# Side chains and strand edges: a minibinder for a putative restriction endonuclease domain

An exposed protein strand poses an awkward chemical problem. Its backbone offers hydrogen bonds, but water already satisfies them, so a binder has to replace that water while accommodating the side chains nearby. On this target, a putative restriction endonuclease domain-containing protein, the site is built from strands and loops that mix greasy side chains with charged ones.

Target sequence: MPVRVVDERKEPIAGPYVVRMGGWTLERYLAEAPEDQIWEFVRGEVVMHSPATAEHQDVVIFLLRLLAGYCEARGWGKVLAGPAALQVLPDVVREPDLFVLPPEEISRARGVPLTVRPVLVVEVASPATRGMDLGEKALEYREAGIPEYWVVDRERQEVVVQRVRGESVEVTRVREGRLVSEAVPGFWLAVEWLFQEPLPPAEPCLRRILGSGEEIGGRLDEA

Starting minibinder, 65 residues: MPRVLIDAFLPAAGDPTSIIAVSLTIDADDDEDEIDVEVDLPPGRKSVEFFMADGTTIRLRRRRR

Modelled complex:
């Protein structure tokens, strides 16, 4: 059954917002999560998100066109976008904005929730989600052993990149230049593309990625 | 035992970038279908209502003063 959040006039509250509701089990979540709302499950809590804004969707679609177009052209991997329920840990189910499966995981991409192991997860932050994206989600993806995790923050004009390095984790903030994925071989983007308003056309950007003879890619900020 | 735990990140009225966290634990017995609580709400919001999946209604009202 869906959850509704309304103001004093009984009108839906415009997002973005996030609501966490305790007292749930994984079994109940899987049985009751409504198909038309964004619900995640985190260790006894349901996390419900407001509907995505058009601005958020624009960024997700831009990234999807680059990543999926790249993977298709290279015959490597598969990209999935939300809403797709991913069981990150036995007691955690998330719906990432985007995630990339390596070739060996493609045949297992079936069912709800998916139990596949992505190599890259991408979240597009909003003011309501930023703390979670950089906090508990980052820890969950790290614990799950996901090699590379991006948090795209257009308001702060940065991409926070988490990379698992054996037993350690490297976190960097990229504000300019090329961001080169280690998890998706050969893929890169100029982070400035993500901060443009409007976003640039994806097709020319993808052609640059695929035909790359471009200069050395993204510079990582070191704090 | 708490029946309902709510942590919400809600925008102020008219400003989606101004996010206020509202956190509460509600102890309710089995017979309560409507719960009314006074809390601090984001600017411009007099009340917020949650219509929960189990049929429970939770009304948050702005604390006066």
């Amino acid at each position: 059954m869906p959850v509704r959040v309304v103001d004093e006039r009984k009108e839906p509250i415009a997002g973005p917002y996030v609501v966490r509701m305790g007292g749930w089990t994984l079994e109940r979540y899987l049985a009751e999560a409504p198909e038309d709302q964004i619900w995640e499950f985190v260790r006894g809590e349901v996390v419900m998100h407001s509907p995505a804004t058009a601005e958020h969707q624009d960024v997700v679609i831009f990234l999807l066109r680059l990543l999926a177009g790249y993977c298709e052209a290279r015959g490597w991997g598969k990209v999935l976008a939300g809403p797709a329920a991913l069981q990150v840990l036995p007691d955690v189910v998330r719906e990432p904005d985007l995630f990339v499966l390596p070739p060996e995981e493609i045949s297992r991409a079936r069912g709800v929730p998916l139990t596949v192991r992505p190599v890259l997860v991408v979240e597009v932050a909003s003011p309501a989600t930023r703390g979670m994206d950089l906090g508990e989600k980052a820890l969950e993806y790290r614990e799950a052993g996901i090699p590379e995790y991006w948090v795209v923050d257009r308001e702060r004009q940065e991409v926070v990149v988490q990379r698992v390095r054996g037993e350690s984790v490297e976190v960097t903030r990229v504000r300019e230049g090329r961001l080169v994925s280690e998890a998706v071989p050969g893929f890169w983007l100029a982070v400035e593309w993500l901060f443009q308003e409007p976003l640039p056309p994806a097709e020319p950007c993808l052609r640059r990625i695929l035909g790359s003879g471009e200069e050395i890619g993204g510079r990582l900020d070191e704090a | 035992m708490p029946r309902v735990l709510i942590d919400a990140f809600l925008p102020a009225a008219g400003d989606p970038t101004s996010i206020i966290a509202v956190s509460l634990t509600i102890d309710a017995d089995d017979d309560e279908d409507e719960i009314d609580v006074e809390v601090d709400l984001p600017p411009g919001r007099k009340s917020v209502e949650f219509f929960m999946a189990d049929g429970t209604t939770i009304r948050l009202r702005r604390r006066r003063r």

Every structure and outcome here was computed, so a change in binding is a prediction and was never measured. The variants form a ranked series, in which each step made a substitution in the best design so far and was compared with it.

## Step 1: Ala53→Pro

With Ala53→Pro, predicted binding was stronger, and the substitution was carried forward. Alanine, in a binder loop, had rested against the target's Met1. Proline instead met a hydrophobic cluster of target residues: Val3, Met21, Trp24 and Trp39. Its ring probably offered these side chains more nonpolar surface, and it may also have stiffened the loop.

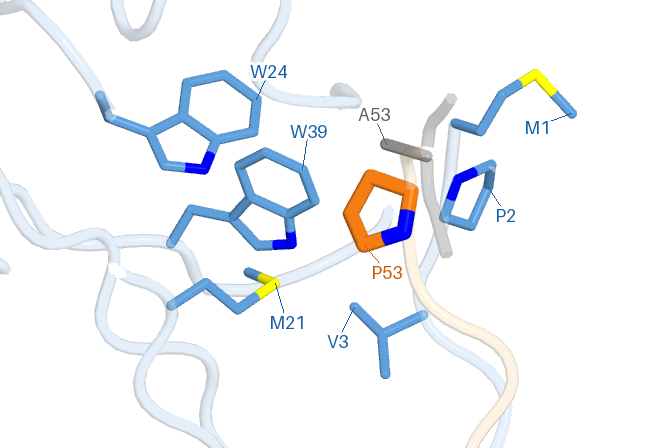
Ala53→Pro, with the old side chain in gray, the new one in orange, and target residues including Val3, Met21, Trp24 and Trp39 in blue. Dashes in these pictures mark polar contacts in a single prediction; the text counts only contacts that most of the models share.

## Step 2: Lys46→Glu

Lys46→Glu ranked about the same and was not kept. Both residues at this loop position lay against the target's Glu8 and made a hydrogen bond to it involving backbone. Placing one acid beside another might have been costly, so the result suggests that this contact depended little on charge.

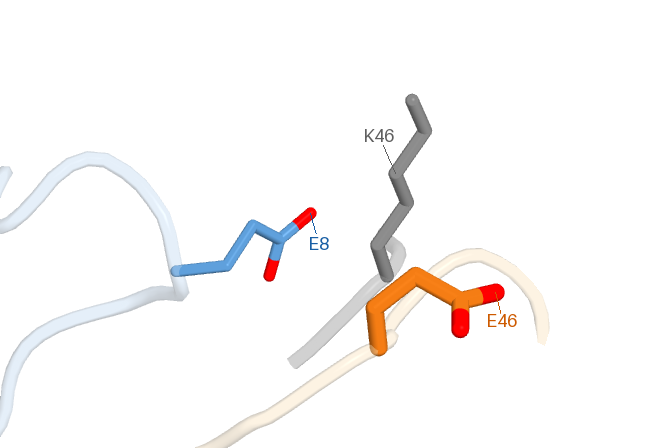
Lys46→Glu beside the target's Glu8.

## Step 3: Pro11→Asn

Pro11→Asn left predicted binding essentially unchanged, so proline stayed. In the binder's first strand, proline had only grazed the target's Gly15, and asparagine found no lasting partner. Although the binder's Phe9 gained contact with the target's Pro16, position 11 itself seemed to contribute little.

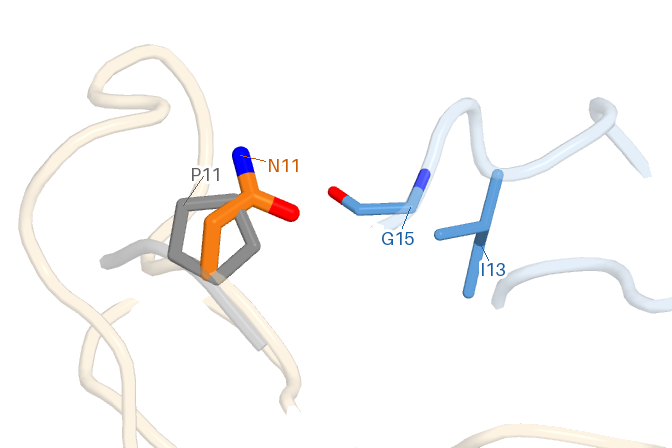
Pro11→Asn with the target's Ile13 and Gly15.

## Step 4: Phe9→Arg

The calculation was indifferent to Phe9→Arg, which was set aside. Phenylalanine, in the first strand, had leaned on the target's Ala128. Arginine gave that up and formed a backbone hydrogen bond with the target's Val18, while the binder's Ile19 picked up the Ala128 contact. These exchanges may have roughly cancelled.

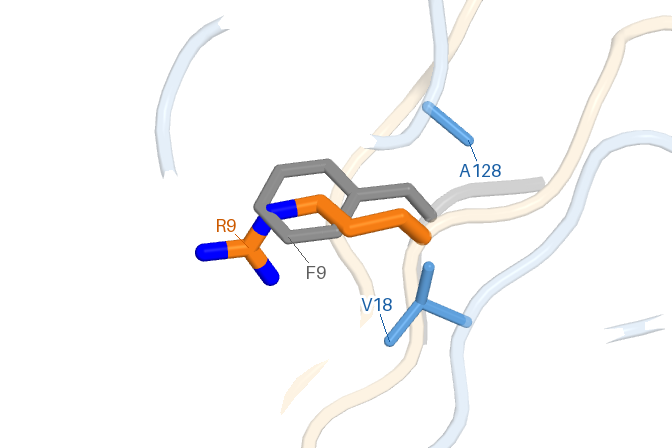
Phe9→Arg near the target's Val18 and Ala128, with the old binder laid onto the new pose.

## Step 5: Phe51→Ile

Phe51→Ile ranked level with the best design so far and was not adopted. In the binder's fourth strand, phenylalanine had covered the target's Arg4 and Val6. Isoleucine reached only Arg4 but preserved the backbone hydrogen bond with it. Contacts elsewhere were both gained and lost, and the aromatic ring appeared dispensable.

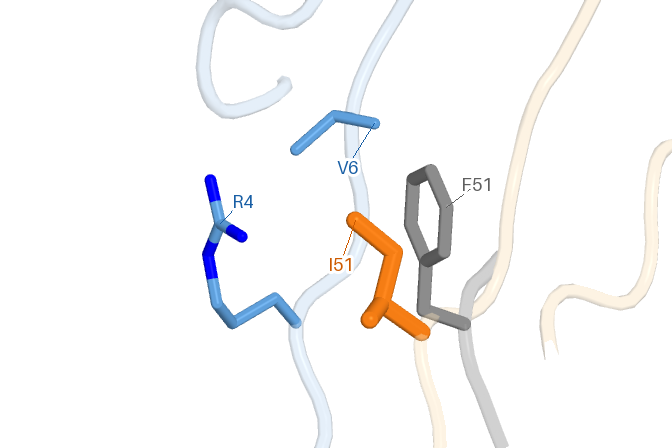
Phe51→Ile alongside the target's Arg4 and Val6.

## Step 6: Arg45→Asp

Arg45→Asp was predicted to bind far worse, and arginine was retained. From its loop, arginine had made only glancing contact with the target's Asp7, Glu8 and Ile13. With aspartate, the binder could not be placed reliably, leaving no new contacts to interpret. Repulsion is a plausible cause, since a negative charge replaced a positive one near the target's acidic side chains.

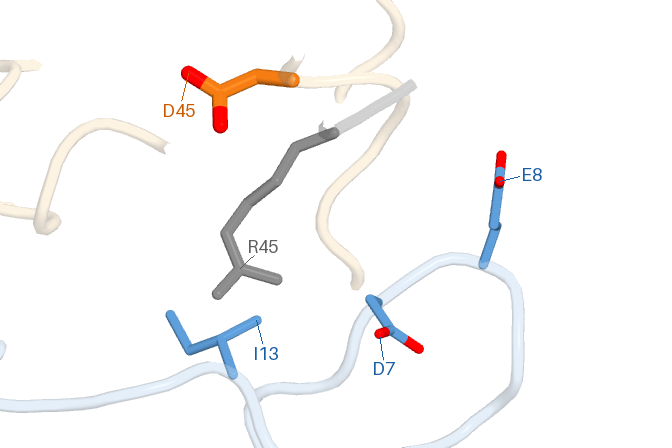
Arg45→Asp with the target's Asp7, Glu8 and Ile13.

## Step 7: Phe9→Pro

After Phe9→Pro, predicted binding held steady, and phenylalanine remained. Proline preserved the contact with the target's Ala128 and also touched its Pro16. Proline lacks a backbone NH and often disrupts strands, so its acceptance here, together with that of arginine, suggested a permissive position.

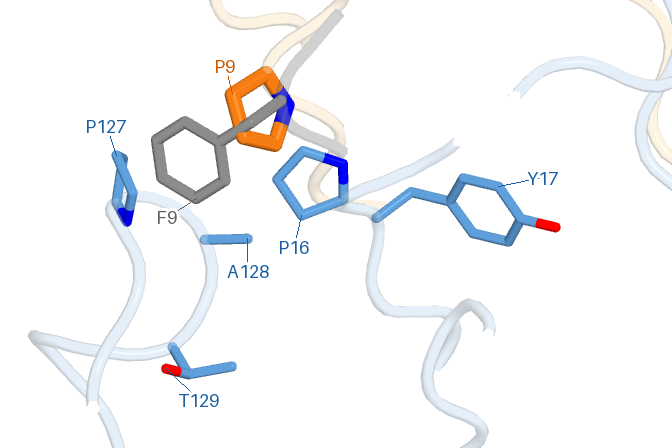
Phe9→Pro among the target's Pro16, Tyr17, Pro127, Ala128 and Thr129.

## Step 8: Leu5→Thr

Leu5→Thr was favored by the calculation and joined Pro53 in the best design so far. Leucine, in the first strand, had lain against the target's Arg20, whereas threonine made a backbone-to-backbone hydrogen bond with that residue. The bond did not involve threonine's hydroxyl, so the benefit was probably indirect. Threonine branches close to the backbone and favors an extended chain, which may have helped the strands pair.

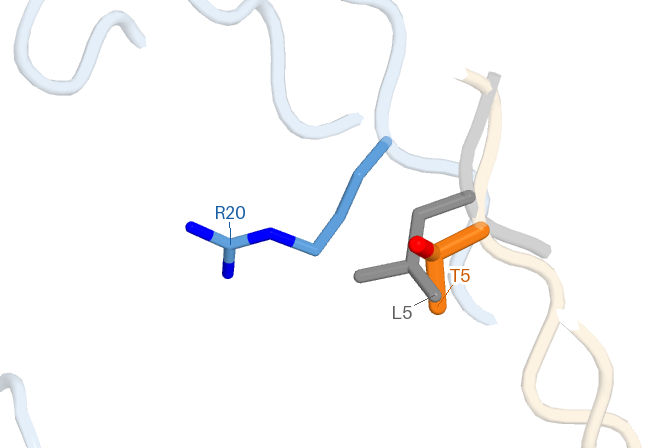
Leu5→Thr next to the target's Arg20.

## Step 9: Ala8→Leu

The modelled interface improved with Ala8→Leu, which was also kept. Both side chains at this first-strand position contacted the target's Tyr17, but the larger leucine could plausibly shield more of the aromatic ring from water. Elsewhere, the binder's Lys46 regained contact with the target's Glu8, and the binder's Ser47 gained a hydrogen bond to the same residue. The benefit may therefore not have been entirely local.

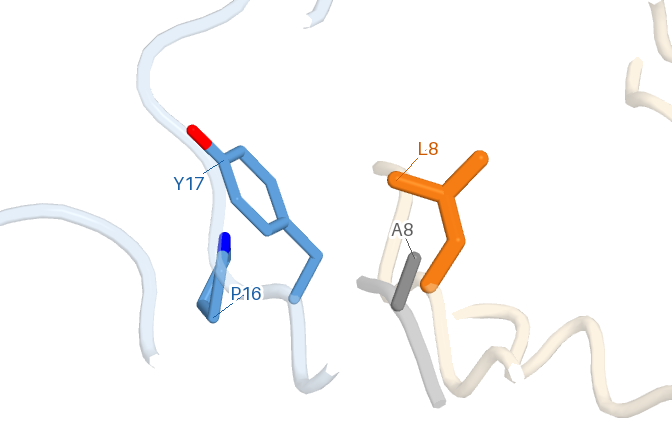
Ala8→Leu with the target's Pro16 and Tyr17.

## Step 10: Lys46→Arg

Lys46→Arg made no appreciable difference to the ranking, so lysine stayed. Arginine still lay against the target's Glu8 but lacked the hydrogen bond seen with lysine. Neither reversing the charge earlier nor preserving it here had mattered much, unlike the charge reversal at the neighboring binder position 45.

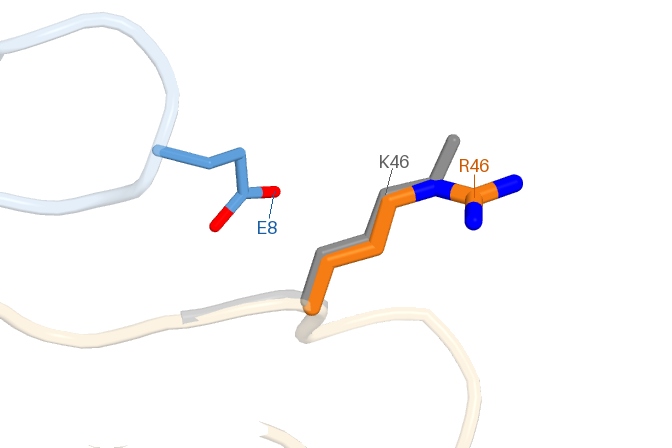
Lys46→Arg beside the target's Glu8.

## Step 11: Phe51→Asp

Phe51→Asp was predicted to bind about equally well and was not carried forward. Aspartate kept the backbone hydrogen bond with the target's Arg4, but traded the ring's contacts with Arg4 and Val6 for a salt bridge to that arginine. Meanwhile, the binder's Glu49 came against the target's Val6. Aromatic, aliphatic and acidic residues had now all served at position 51, suggesting that their shared backbone bond mattered more than the side chain.

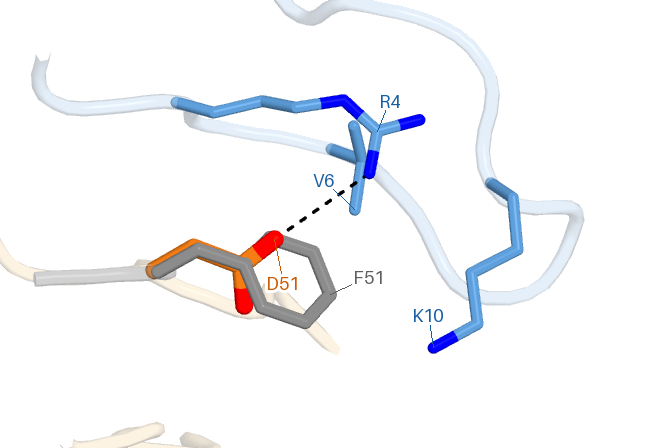
Phe51→Asp with the target's Arg4, Val6 and Lys10.

## Step 12: Ser47→Val

Ser47→Val was neither favored nor disfavored, and serine was retained. In the fourth strand, serine had been hydrogen-bonded to the target's Glu8, including backbone to backbone. Valine simply rested against it, and the binder's Lys46 lost its own contacts with that glutamate. The contacts do not explain why these losses carried no clear penalty.

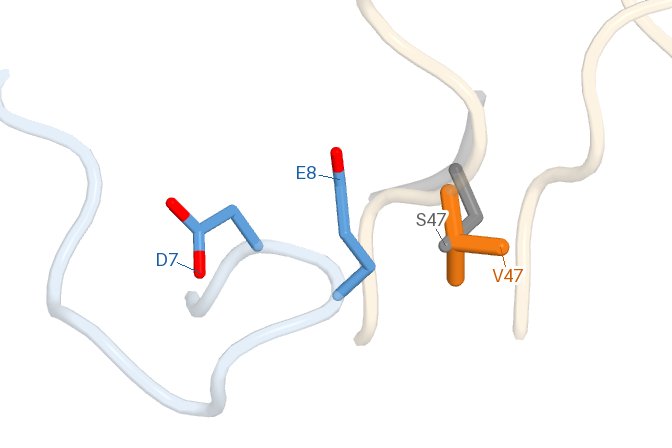
Ser47→Val near the target's Asp7 and Glu8.

## Step 13: Ile6→Met

With Ile6→Met, the modelled interface deteriorated sharply, and the substitution was dropped. Isoleucine, in the first strand, had sat against the target's Val19. Methionine only skimmed the target's Val19 and Arg20, and the binder shifted its pose.

Binder residues 7 to 9 gained contacts, but the binder's Pro2 left the target's Gly22 and Gly23, and the binder's Arg3 lost its backbone bond with Gly22. Compact, branched isoleucine may have held the strand in place in a way that flexible methionine could not, although both are hydrophobic.

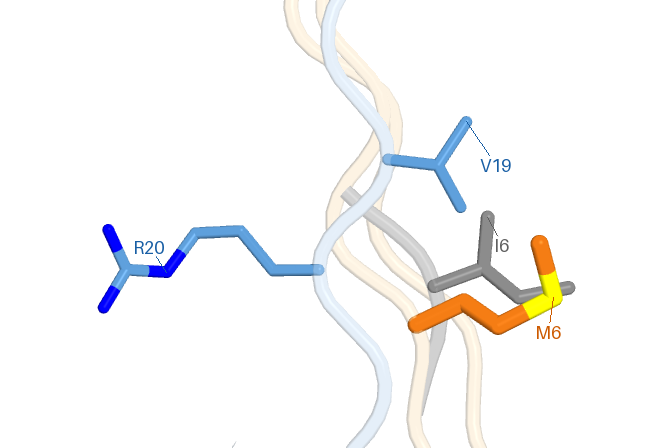
Ile6→Met near the target's Val19 and Arg20, with the old binder laid onto the new pose.

## Step 14: Ser47→Asn

Ser47→Asn left the ranking about where it was and was not adopted. Like valine, asparagine touched the target's Glu8 without reproducing serine's hydrogen bonds. Since polar and nonpolar replacements fared alike, those bonds probably added little, perhaps because water could satisfy the same groups.

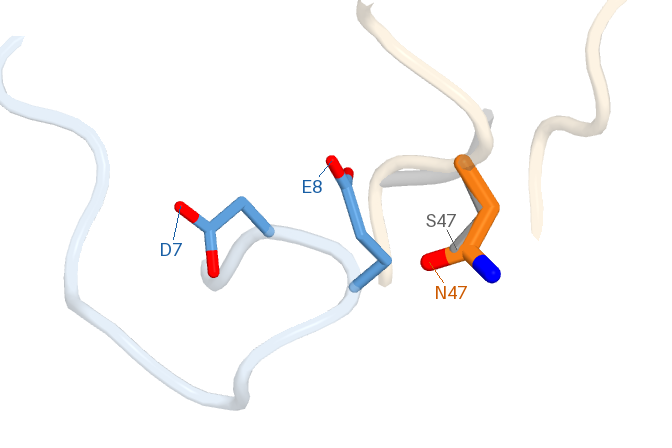
Ser47→Asn with the target's Asp7 and Glu8.

## Step 15: Val4→Tyr

Val4→Tyr ranked better and became part of the best design so far. Valine, in the first strand, had only brushed the target's Val19 and Arg20, while tyrosine settled against its Met21. Aromatic rings pair well with methionine's polarizable sulfur, which may account for the gain.

Nearby contacts changed too. The binder's Met52 moved from the target's Met21 to its Val19. The binder's Met1 met the target's Gly22 and Gly44, as the binder's Pro2 withdrew from Gly22 and Gly23.

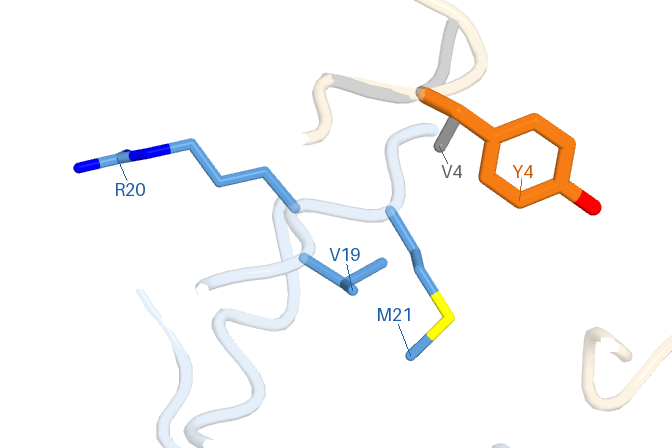
Val4→Tyr alongside the target's Val19, Arg20 and Met21.

## Step 16: Tyr4→Ile

Predicted binding was weaker after Tyr4→Ile, so tyrosine stayed. Isoleucine made only faint contact with the target's Val19, Arg20 and Met21. The binder's Met52 returned to that methionine, and the binder's Met1 lost the target's Gly22 and Gly44. With both valine and isoleucine ranking below tyrosine, this position seemed to reward reach or an aromatic face more than greasiness alone.

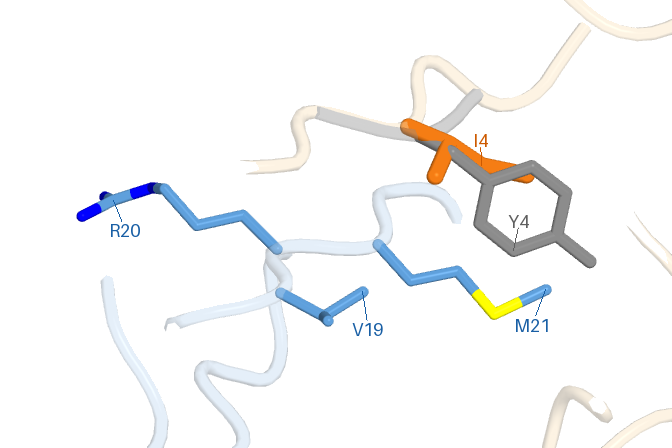
Tyr4→Ile alongside the target's Val19, Arg20 and Met21.

## Step 17: Arg3→His

Arg3→His was disfavored by the calculation and was not kept. Both residues, early in the first strand, made a backbone hydrogen bond with the target's Gly22. The losses lay elsewhere: the binder's Met1 left the target's Gly22 and Gly44, and the binder's Ile6 left the target's Val19. Histidine may have unsettled the strand, though its own contacts do not show how.

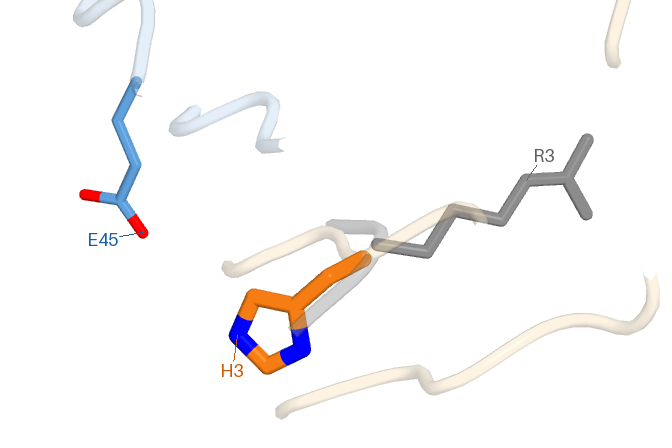
Arg3→His with the target's Glu45.

## The final design: Val4→Tyr/Leu5→Thr/Ala8→Leu/Ala53→Pro

The best design overall was the one from step 15. It ranked far better than the start, and its interface was predicted with confidence.

Final sequence: MPRYTIDLFLPAAGDPTSIIAVSLTIDADDDEDEIDVEVDLPPGRKSVEFFMPDGTTIRLRRRRR

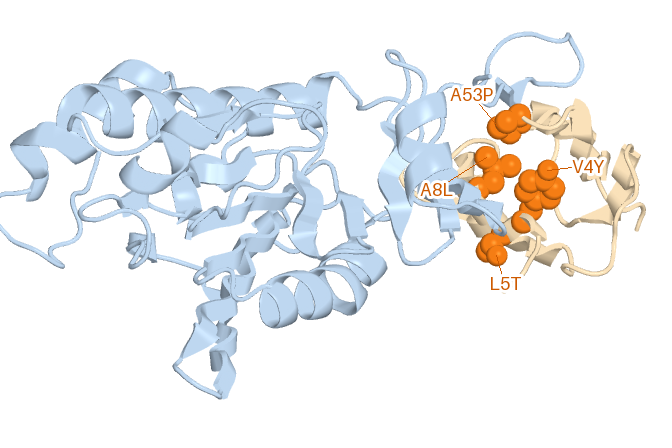
The final complex, with the target in pale blue, the binder in pale orange, and the side chains that differ from the start as orange spheres.

## What this target wants from a binder

The predictions favored a binder that paired its backbone with the target along two strands. In the first strand, the binder's Arg3, Thr5, Asp7 and Phe9 bonded to the target's Gly22, Arg20, Val18 and Pro16, respectively. In the fourth, the binder's Glu49 and Phe51 bonded to the target's Val6 and Arg4.

Around that framework, the calculation preferred particular shapes: a large aromatic at binder position 4 against the target's Met21, branched isoleucine at 6 against its Val19, and leucine at 8 against its Tyr17. It also favored strand-forming threonine over leucine at 5, and proline at 53 against the target's hydrophobic cluster around Trp24 and Trp39. Arginine was preferred to the one alternative tried at both 3 and 45, and the binder's Arg45 formed a salt bridge with the target's Asp7 in the final model.

Binder positions 9, 11, 46, 47 and 51 tolerated the substitutions tried, without gaining from them. The predictions weighed most heavily against an acid at 45 and methionine at 6, and also against a smaller aliphatic side chain at 4 and histidine at 3.